# A nanobody interface with an actinomycete excisionase

The only phenylalanine in the target, an excisionase from Actinomycetes, lay near the end of a helix, where residues from two loops of a 117-residue nanobody converged on it. All structures and outcomes described here were computed, and none has been checked by experiment.

Target sequence: MSTDRLWTLQELAKFLGVPTQSIYQMNWKGTGPRSYKVGRHRRYDPRDVQQWLETRSSDAGSGR

Starting nanobody: QVQLQESGGGLVQAGGSLRLSCKASGITSRINITTWYRQAPGKERELVALINNNGYIATVDSVKGRFTISRDNVQNTVYLEMNNLKPEDTAVYYCNAFVFDFLRDYWGQGTQVTVSS

A model of the two together, with the target as the first chain:
């Protein structure tokens, strides 16, 4: 998996399997992965996205 | 509550093949991403491959061309086809399901894969 370039918001939506509207709402709520503004656009580091997914894993199945 | 059951692990010789299965039950919302992880003794858990609900696939370079992830939506099962296995592929393989609507993931208990030289 390539992690050496930033993703667009559209690429993040494709990765998560959701419409871009869901990414916008996640950004409004502050519940999404870290993002970076490059001009008028949001960008996402795939490594930050994976870290964000892993912090969800503190539930009963992962118990840690 | 999503429950995941892995199967298909075992002992094989180097160069051999195995197919792992991750069957999901208790599904009350769409699983957006199913991910296979592995953890070798004394090492940190690492991502191997993932597939999302729209068919997007990502695979780590170390297994690219040898491992193939796929999904059967009728059976609610995700497969990891592992070919040309090497001793360094020896690990417990875990299946993980991420549900965006709950911002939550679920883990299976794991299945052991052992590759002898």
């Amino acid at each position: 998996m390539s992690t050496d370039r930033l993703w667009t918001l559209q690429e993040l939506a494709k990765f998560l399997g959701v419409p871009t509207q869901s990414i916008y709402q996640m950004n409004w709520k502050g519940t999404g992965p870290r993002s970076y503004k490059v001009g008028r656009h949001r960008r996402y580091d795939p490594r930050d996205v994976q870290q964000w997914l892993e912090t969800r894993s503190s539930d009963a199945g992962s118990g840690r | 509550q999503v429950q995941l059951q892995e199967s298909g692990g075992g002992l094989v010789q180097a160069g051999g093949s195995l197919r792992l299965s991750c069957k999901a039950s208790g599904i009350t919302s769409r699983i957006n991403i199913t991910t296979w992880y592995r953890q070798a003794p004394g090492k940190e858990r690492e991502l191997v491959a993932l597939i999302n609900n729209n068919g997007y696939i990502a695979t780590v370079d170390s297994v690219k061309g040898r491992f193939t992830i796929s999904r059967d939506n009728v059976q609610n099962t995700v497969y990891l086809e592992m070919n040309n296995l090497k001793p360094e592929d020896t690990a417990v393989y875990y299946c993980n399901a991420f549900v965006f609507d709950f911002l939550r993931d679920y883990w299976g208990q794991g299945t052991q894969v052992t590759v002898s030289s």

Numbering runs sequentially along each chain rather than by an antibody scheme. The nanobody's CDR1 and CDR2 met target residues K14 to G17, while CDR3 reached a hydrophobic surface including V18, M26, W52 and L53 and the tail beyond. In each round, a script introduced two mutations into the working design, the best nanobody so far.

## The F15 helix and its surroundings

In round 1, variant L50I/F100W was predicted to be strongly affinity-lowering. No reliable pose emerged. The binder's L50 had rested against target F15, and its F100 against L16, V18, S22 and M26. Both replacements were hydrophobic, which suggested that shape mattered: isoleucine branches closer to the backbone, and tryptophan needs more room.

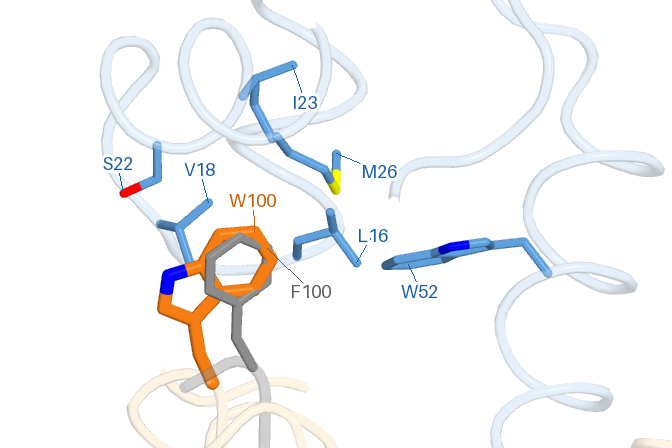
F100W near target L16, V18, S22 and M26, with the old side chain gray, the new one orange and target residues blue. In every panel, a dashed line is a polar contact in that particular model; the text counts only contacts that most of the models share.

In round 2, N32L/T59L rendered the binder far less potent in the model, again without a dependable pose. N32 in CDR1 had hydrogen-bonded to the backbone of target L16 and G17, which a leucine side chain cannot do. T59 had bonded to target M1 through its main chain, so its replacement was harder to interpret.

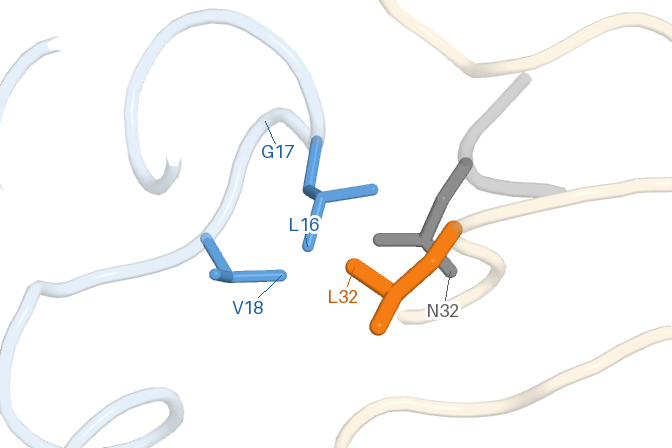
N32L beside target L16, G17 and V18.

According to the prediction for round 3, Y56P/D105Y made the binder worse at holding the target. The complex could not be placed with certainty. Proline removed a ring that had touched target F15 and may have strained CDR2, while tyrosine put considerable bulk where D105 had bonded to the backbone of target S57.

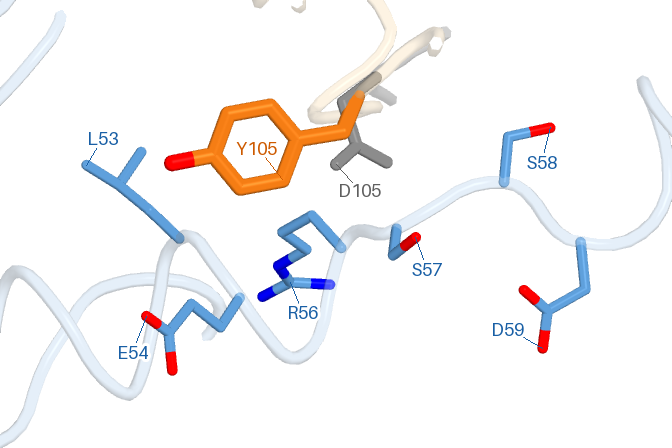
D105Y along target residues R56 to D59.

Round 4 classed N52L/F98P as markedly affinity-lowering in the computation, with no trustworthy pose. The binder's N52 had hydrogen-bonded to the backbone of target K14 and F15, and its F98 had lain against W52 and L53. The pair thus gave up both a polar attachment and an aromatic one.

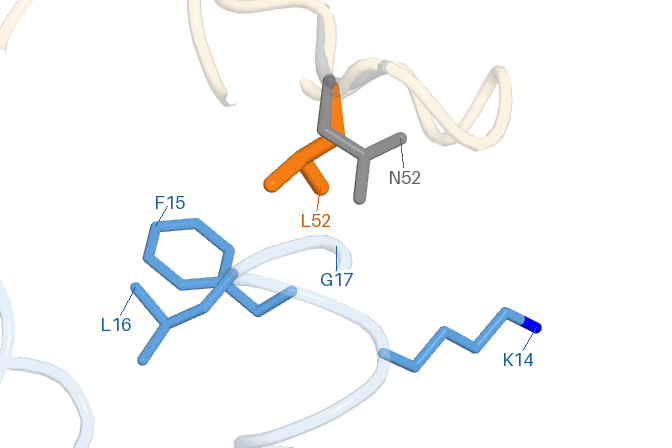
N52L near target K14 and F15, with the variant superposed on the earlier pose.

## The hydrophobic surface and the tail

F98I/F100S, in round 5, was expected to leave the binder much less potent. Its placement was unresolved. Both CDR3 rings were gone, and the smaller isoleucine and polar serine probably could not cover the nonpolar surface running from target V18 and M26 to W52 and L53.

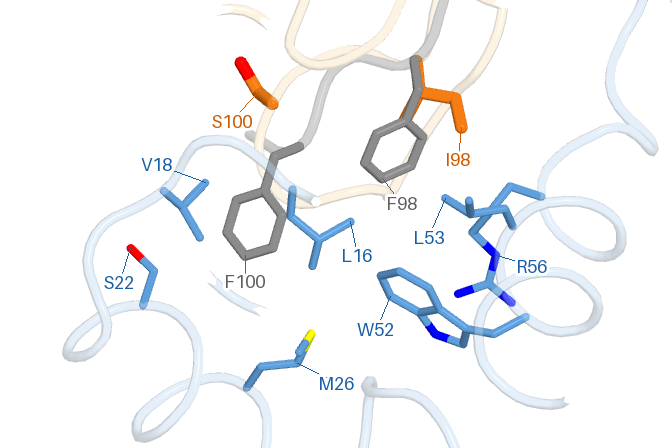
F98I/F100S near target V18, M26, W52 and L53, superposed on the earlier pose.

In round 6, the prediction was that A58I/D105S made the binder far better at holding the target. Where A58 had touched target M1, I58 joined the cluster around F15. S105 exchanged the aspartate's bond to target S57 for hydrogen bonds to the backbone of L53 and R56. Elsewhere, the binder's Y37 and W107 gained bonds to Q50 and S57 respectively, and F98 reached R56. A small neutral side chain plausibly let CDR3 settle against the helix end, although the two mutations were not tested separately. This variant became the working design.

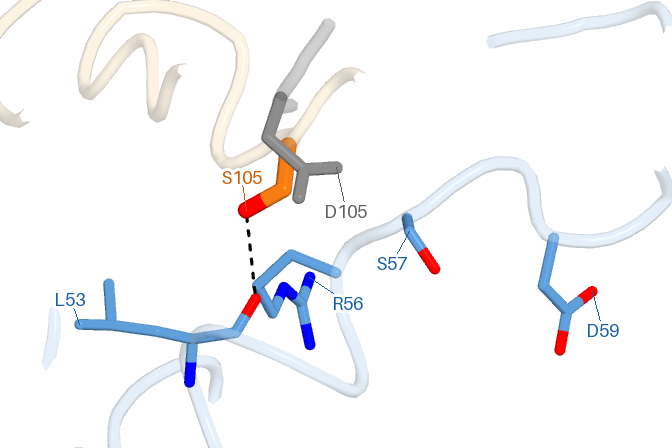
D105S among target L53, R56, S57 and D59.

Variant F98I/Y106F of round 7 was modelled as strongly affinity-lowering and yielded no credible pose. The binder's Y106 had only grazed target R64, whereas F98 had spanned W52, L53 and R56. Loss of that broad ring was the likelier cause.

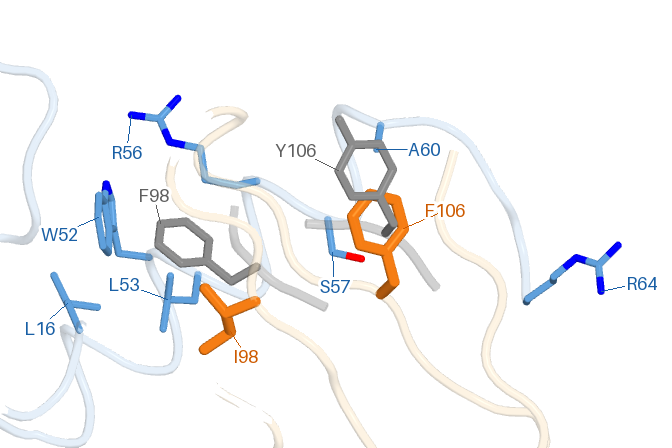
F98I/Y106F with target W52, L53, R56 and R64.

In round 8, I33V/Y106W reduced the binder's expected potency. I33 in CDR1 had bridged target F15, L16 and L53, but valine, one carbon shorter, kept only L16. W106 found no lasting partner. New contacts from the binder's Y37 and W107 to target E54, and from F98 to L16, apparently did not compensate.

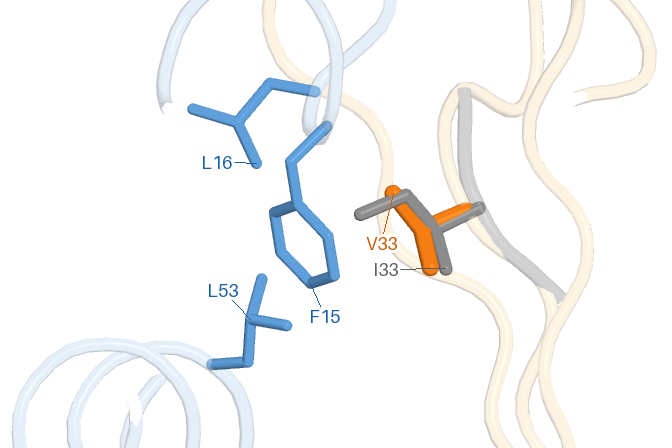
I33V facing target F15, L16 and L53.

## The margins of the site

According to the round 9 prediction, I58K/V99I made the binder neither better nor worse at holding the target, and it was not adopted. K58 lost the contact with target F15, and position 99 made no steady contact with either side chain. The hydrophobic contact at 58 therefore seemed dispensable.

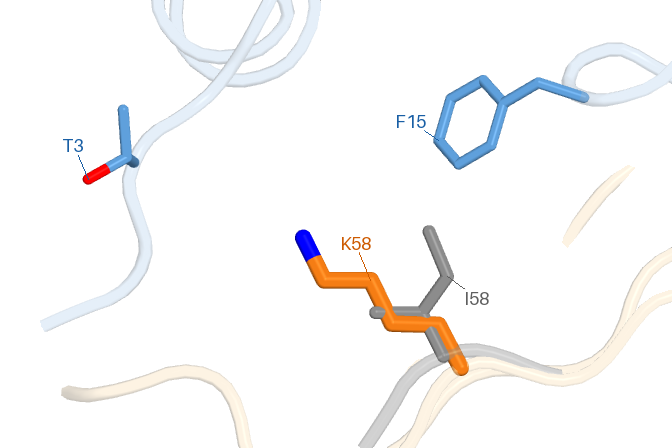
I58K near target T3 and F15.

Round 10 rated I58L/R104L as affinity-preserving in the model, leaving the working design unchanged. L58 merely brushed target M1 and T3. L104 settled against target S58, where arginine had skimmed R56 and R64, and the binder's W107 lost its bond to S57. These peripheral exchanges appeared either minor or mutually offsetting.

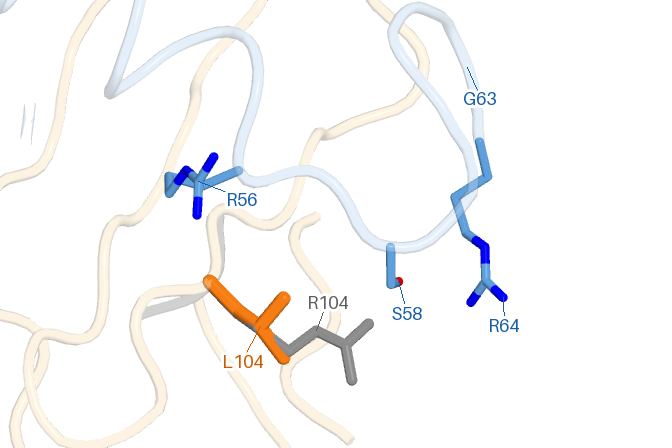
R104L beside target R56, S58 and R64.

## The junction of F15, L16 and L53

I58V/F98T, in round 11, was computed to render the binder far less potent. V58 still met target F15, but T98 scarcely reached L53. The pose shifted: the binder's F102 moved onto L16, V18 and W52, while N32 lost its bond to L16 and I33 left F15 and L53. Since position 58 had tolerated larger changes, the missing ring was the probable cause.

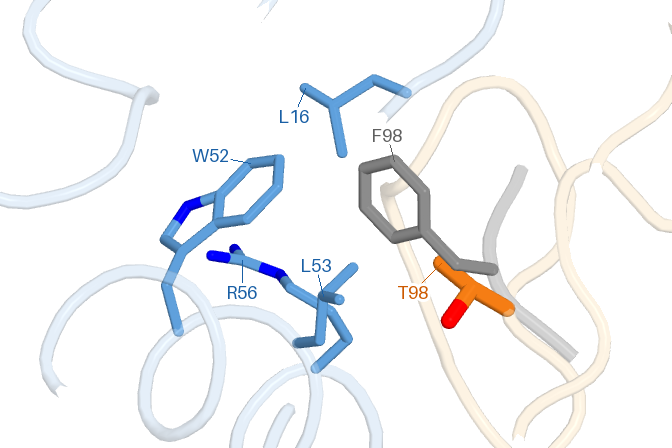
F98T near target L16, W52, L53 and R56.

By the round 12 prediction, L50E/S105G made the binder much worse at holding the target. Neither new residue kept a stable contact, the nanobody moved, and its W107 no longer bonded to target S57. Glutamate offered a charge where F15 had met a leucine, and glycine removed the serine hydroxyl while probably loosening CDR3.

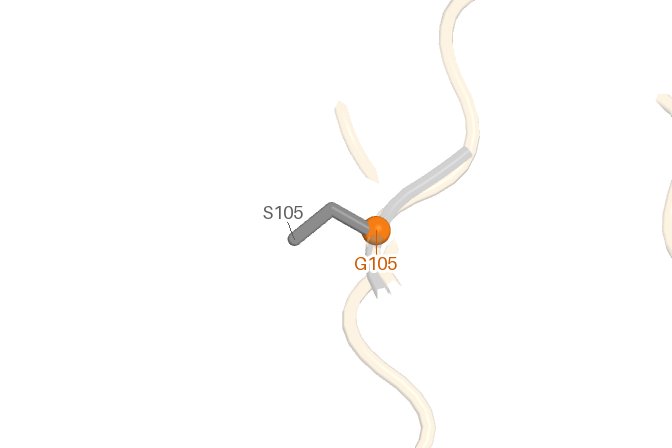
S105G, with the earlier binder superposed on the new pose and no target residue near enough to draw.

In round 13, variant I33V/N54V was predicted to be affinity-lowering. V33 again retained target L16 but lost F15 and L53, and V54 gave up a faint contact with G17. The binder's I58 reached W7 and its F98 reached L16, evidently without making up the difference. Two similar results with different partners implicated the shortening of I33.

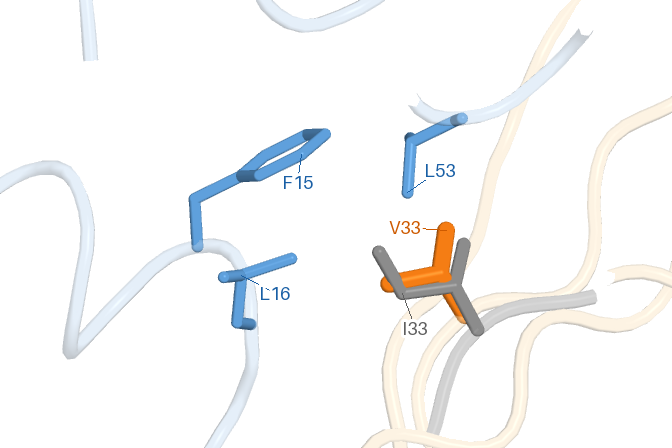
I33V with target F15, L16 and L53.

## The CDR3 patch and the CDR2 rim

F100I/L103N left the binder far less potent in the round 14 model. I100 held target V18 and M26 but no longer reached L16 or S22. L103 had leaned on target W52, whereas N103 made only glancing contacts there and nearby. Both changes thinned the hydrophobic cover of this surface, a likely reason for the loss.

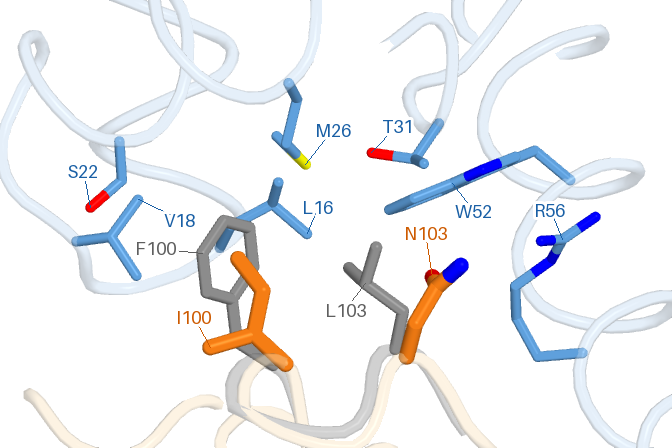
F100I/L103N among target L16, V18, S22, M26 and W52.

According to the prediction for round 15, Y56F/F100K greatly weakened the binder's hold, and no convincing pose was found. Y56, which by then touched target M1, K14 and F15, lost the hydroxyl available for its bond to the M1 backbone. Lysine at 100 probably cost more, since it replaced a ring with a charge at a largely nonpolar patch.

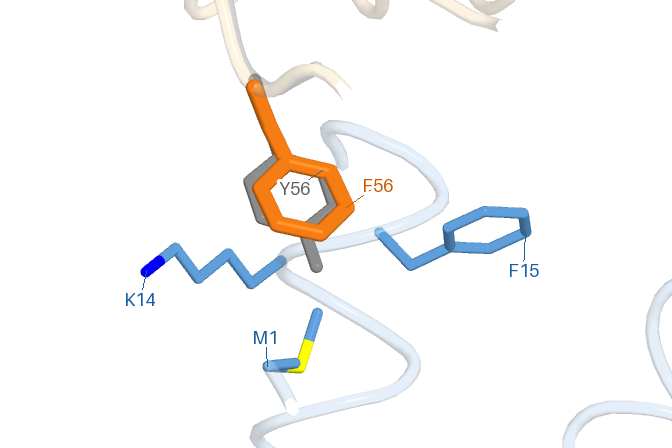
Y56F near target M1, K14 and F15, superposed on the earlier pose.

Round 16 marked N52F/R104K as strongly affinity-lowering in the computation, with the pose undetermined. R104K conserved the charge at a position barely engaged with the target. N52F, like N52L earlier, removed the amide that had bonded to the backbone of target K14 and F15, and was the more plausible source of the loss.

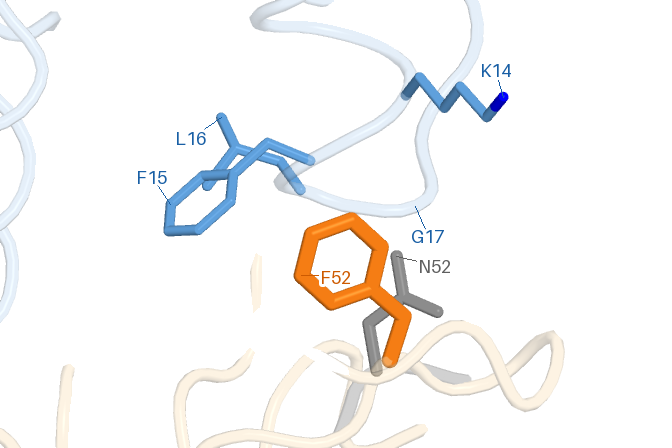
N52F beside target K14, F15, L16 and G17.

In round 17, Y56I/S105N rendered the binder more potent in the prediction. I56 kept contact with target M1 and K14 but gave up F15 and the hydrogen bond to M1. N105 preserved the bond to the L53 backbone, and its main chain paired with S57 instead of R56. The binder's I58 gained T3 and its R104 gained S57, while W107 lost its bond there. The tail may have fitted CDR3 better in this arrangement, but neither mutation could be credited alone. The variant became the working design.

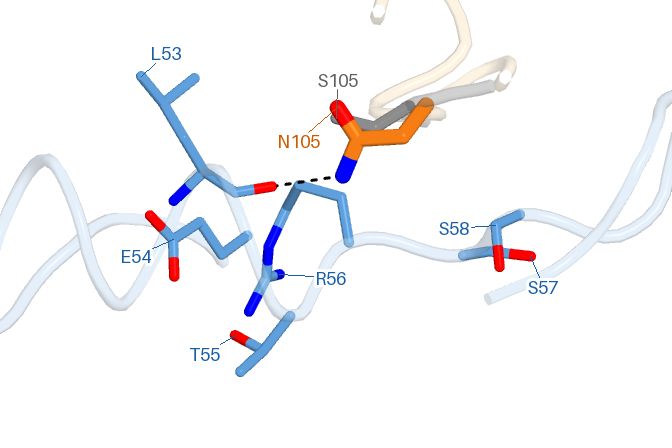
S105N along target residues L53 to S58.

## The turn at G17 and the adjoining helix

The round 18 model indicated that L50I/N53Q made the binder far worse at holding the target. Yet I50 still touched target F15, and Q53 still lay against G17 and bonded to its backbone, as the original residues had. The contacts did not explain the result.

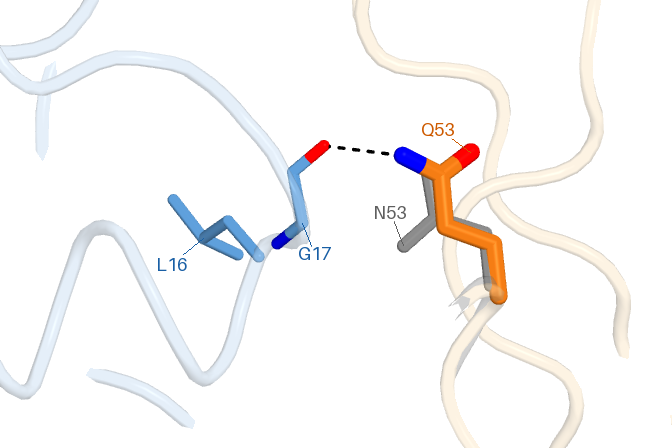
N53Q beside target L16 and G17.

In round 19, variant I33R/I56Q was predicted to be strongly affinity-lowering. R33 touched target F15 and L16 and bonded to the F15 backbone, but lost L53, while Q56 kept only K14. Despite some new neighboring contacts, the binder's N32 and N52 lost their bonds to L16 and F15 respectively. A long, charged residue in this hydrophobic junction probably disturbed the polar contacts around it.

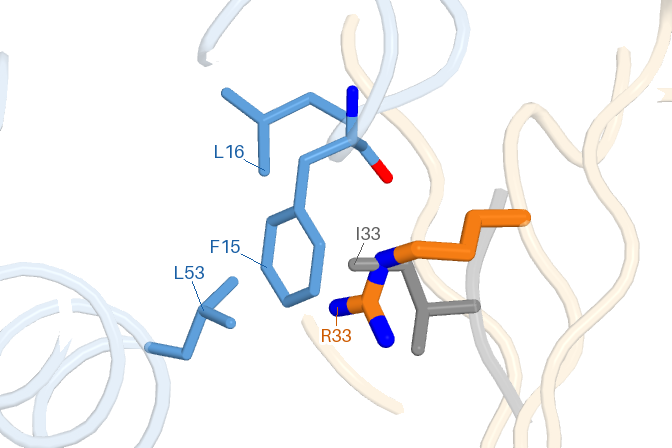
I33R facing target F15, L16 and L53.

## The interface as a whole

The best design overall came from round 17 and differed from the start by Y56I/A58I/D105N. It was predicted to bind far better than the starting nanobody, with a confidently modelled interface.

Final nanobody: QVQLQESGGGLVQAGGSLRLSCKASGITSRINITTWYRQAPGKERELVALINNNGIIITVDSVKGRFTISRDNVQNTVYLEMNNLKPEDTAVYYCNAFVFDFLRNYWGQGTQVTVSS

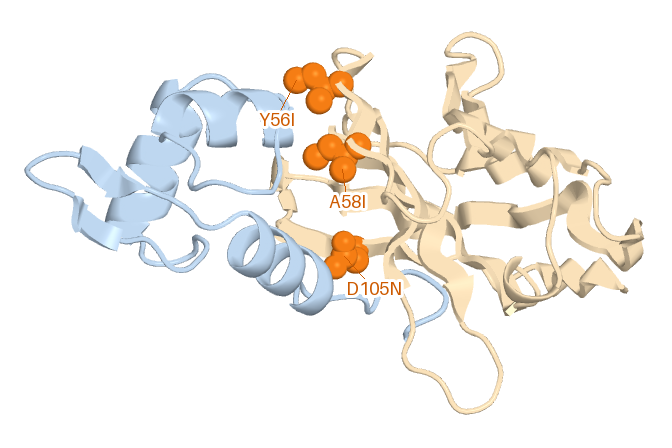
The final complex, with the target pale blue, the binder pale orange and the side chains that differ from the start as orange spheres.

Because mutations always came in pairs, preferences at single positions remained inferences. The predictions favored a closely fitted hydrophobic core: binder F98 against target W52, L53 and R56, F100 over L16, V18, S22 and M26, and I33 bridging F15, L16 and L53. Leucines at 50 and 103 completed it against F15 and W52.

Around that core, the predictions favored small, neutral hydrogen-bonding side chains directed at the target's backbone. These were asparagines at 32, 52 and 53 for the stretch from K14 to G17, and serine or asparagine at 105 for L53. Isoleucine suited 56 and 58, although 58, 99 and 104 appeared tolerant of change.

The changes to avoid, on the same computed evidence, were replacing either core phenylalanine, shortening I33, bringing charge to positions 33, 50 or 100, and exchanging the amides at 32 or 52 for hydrophobic groups.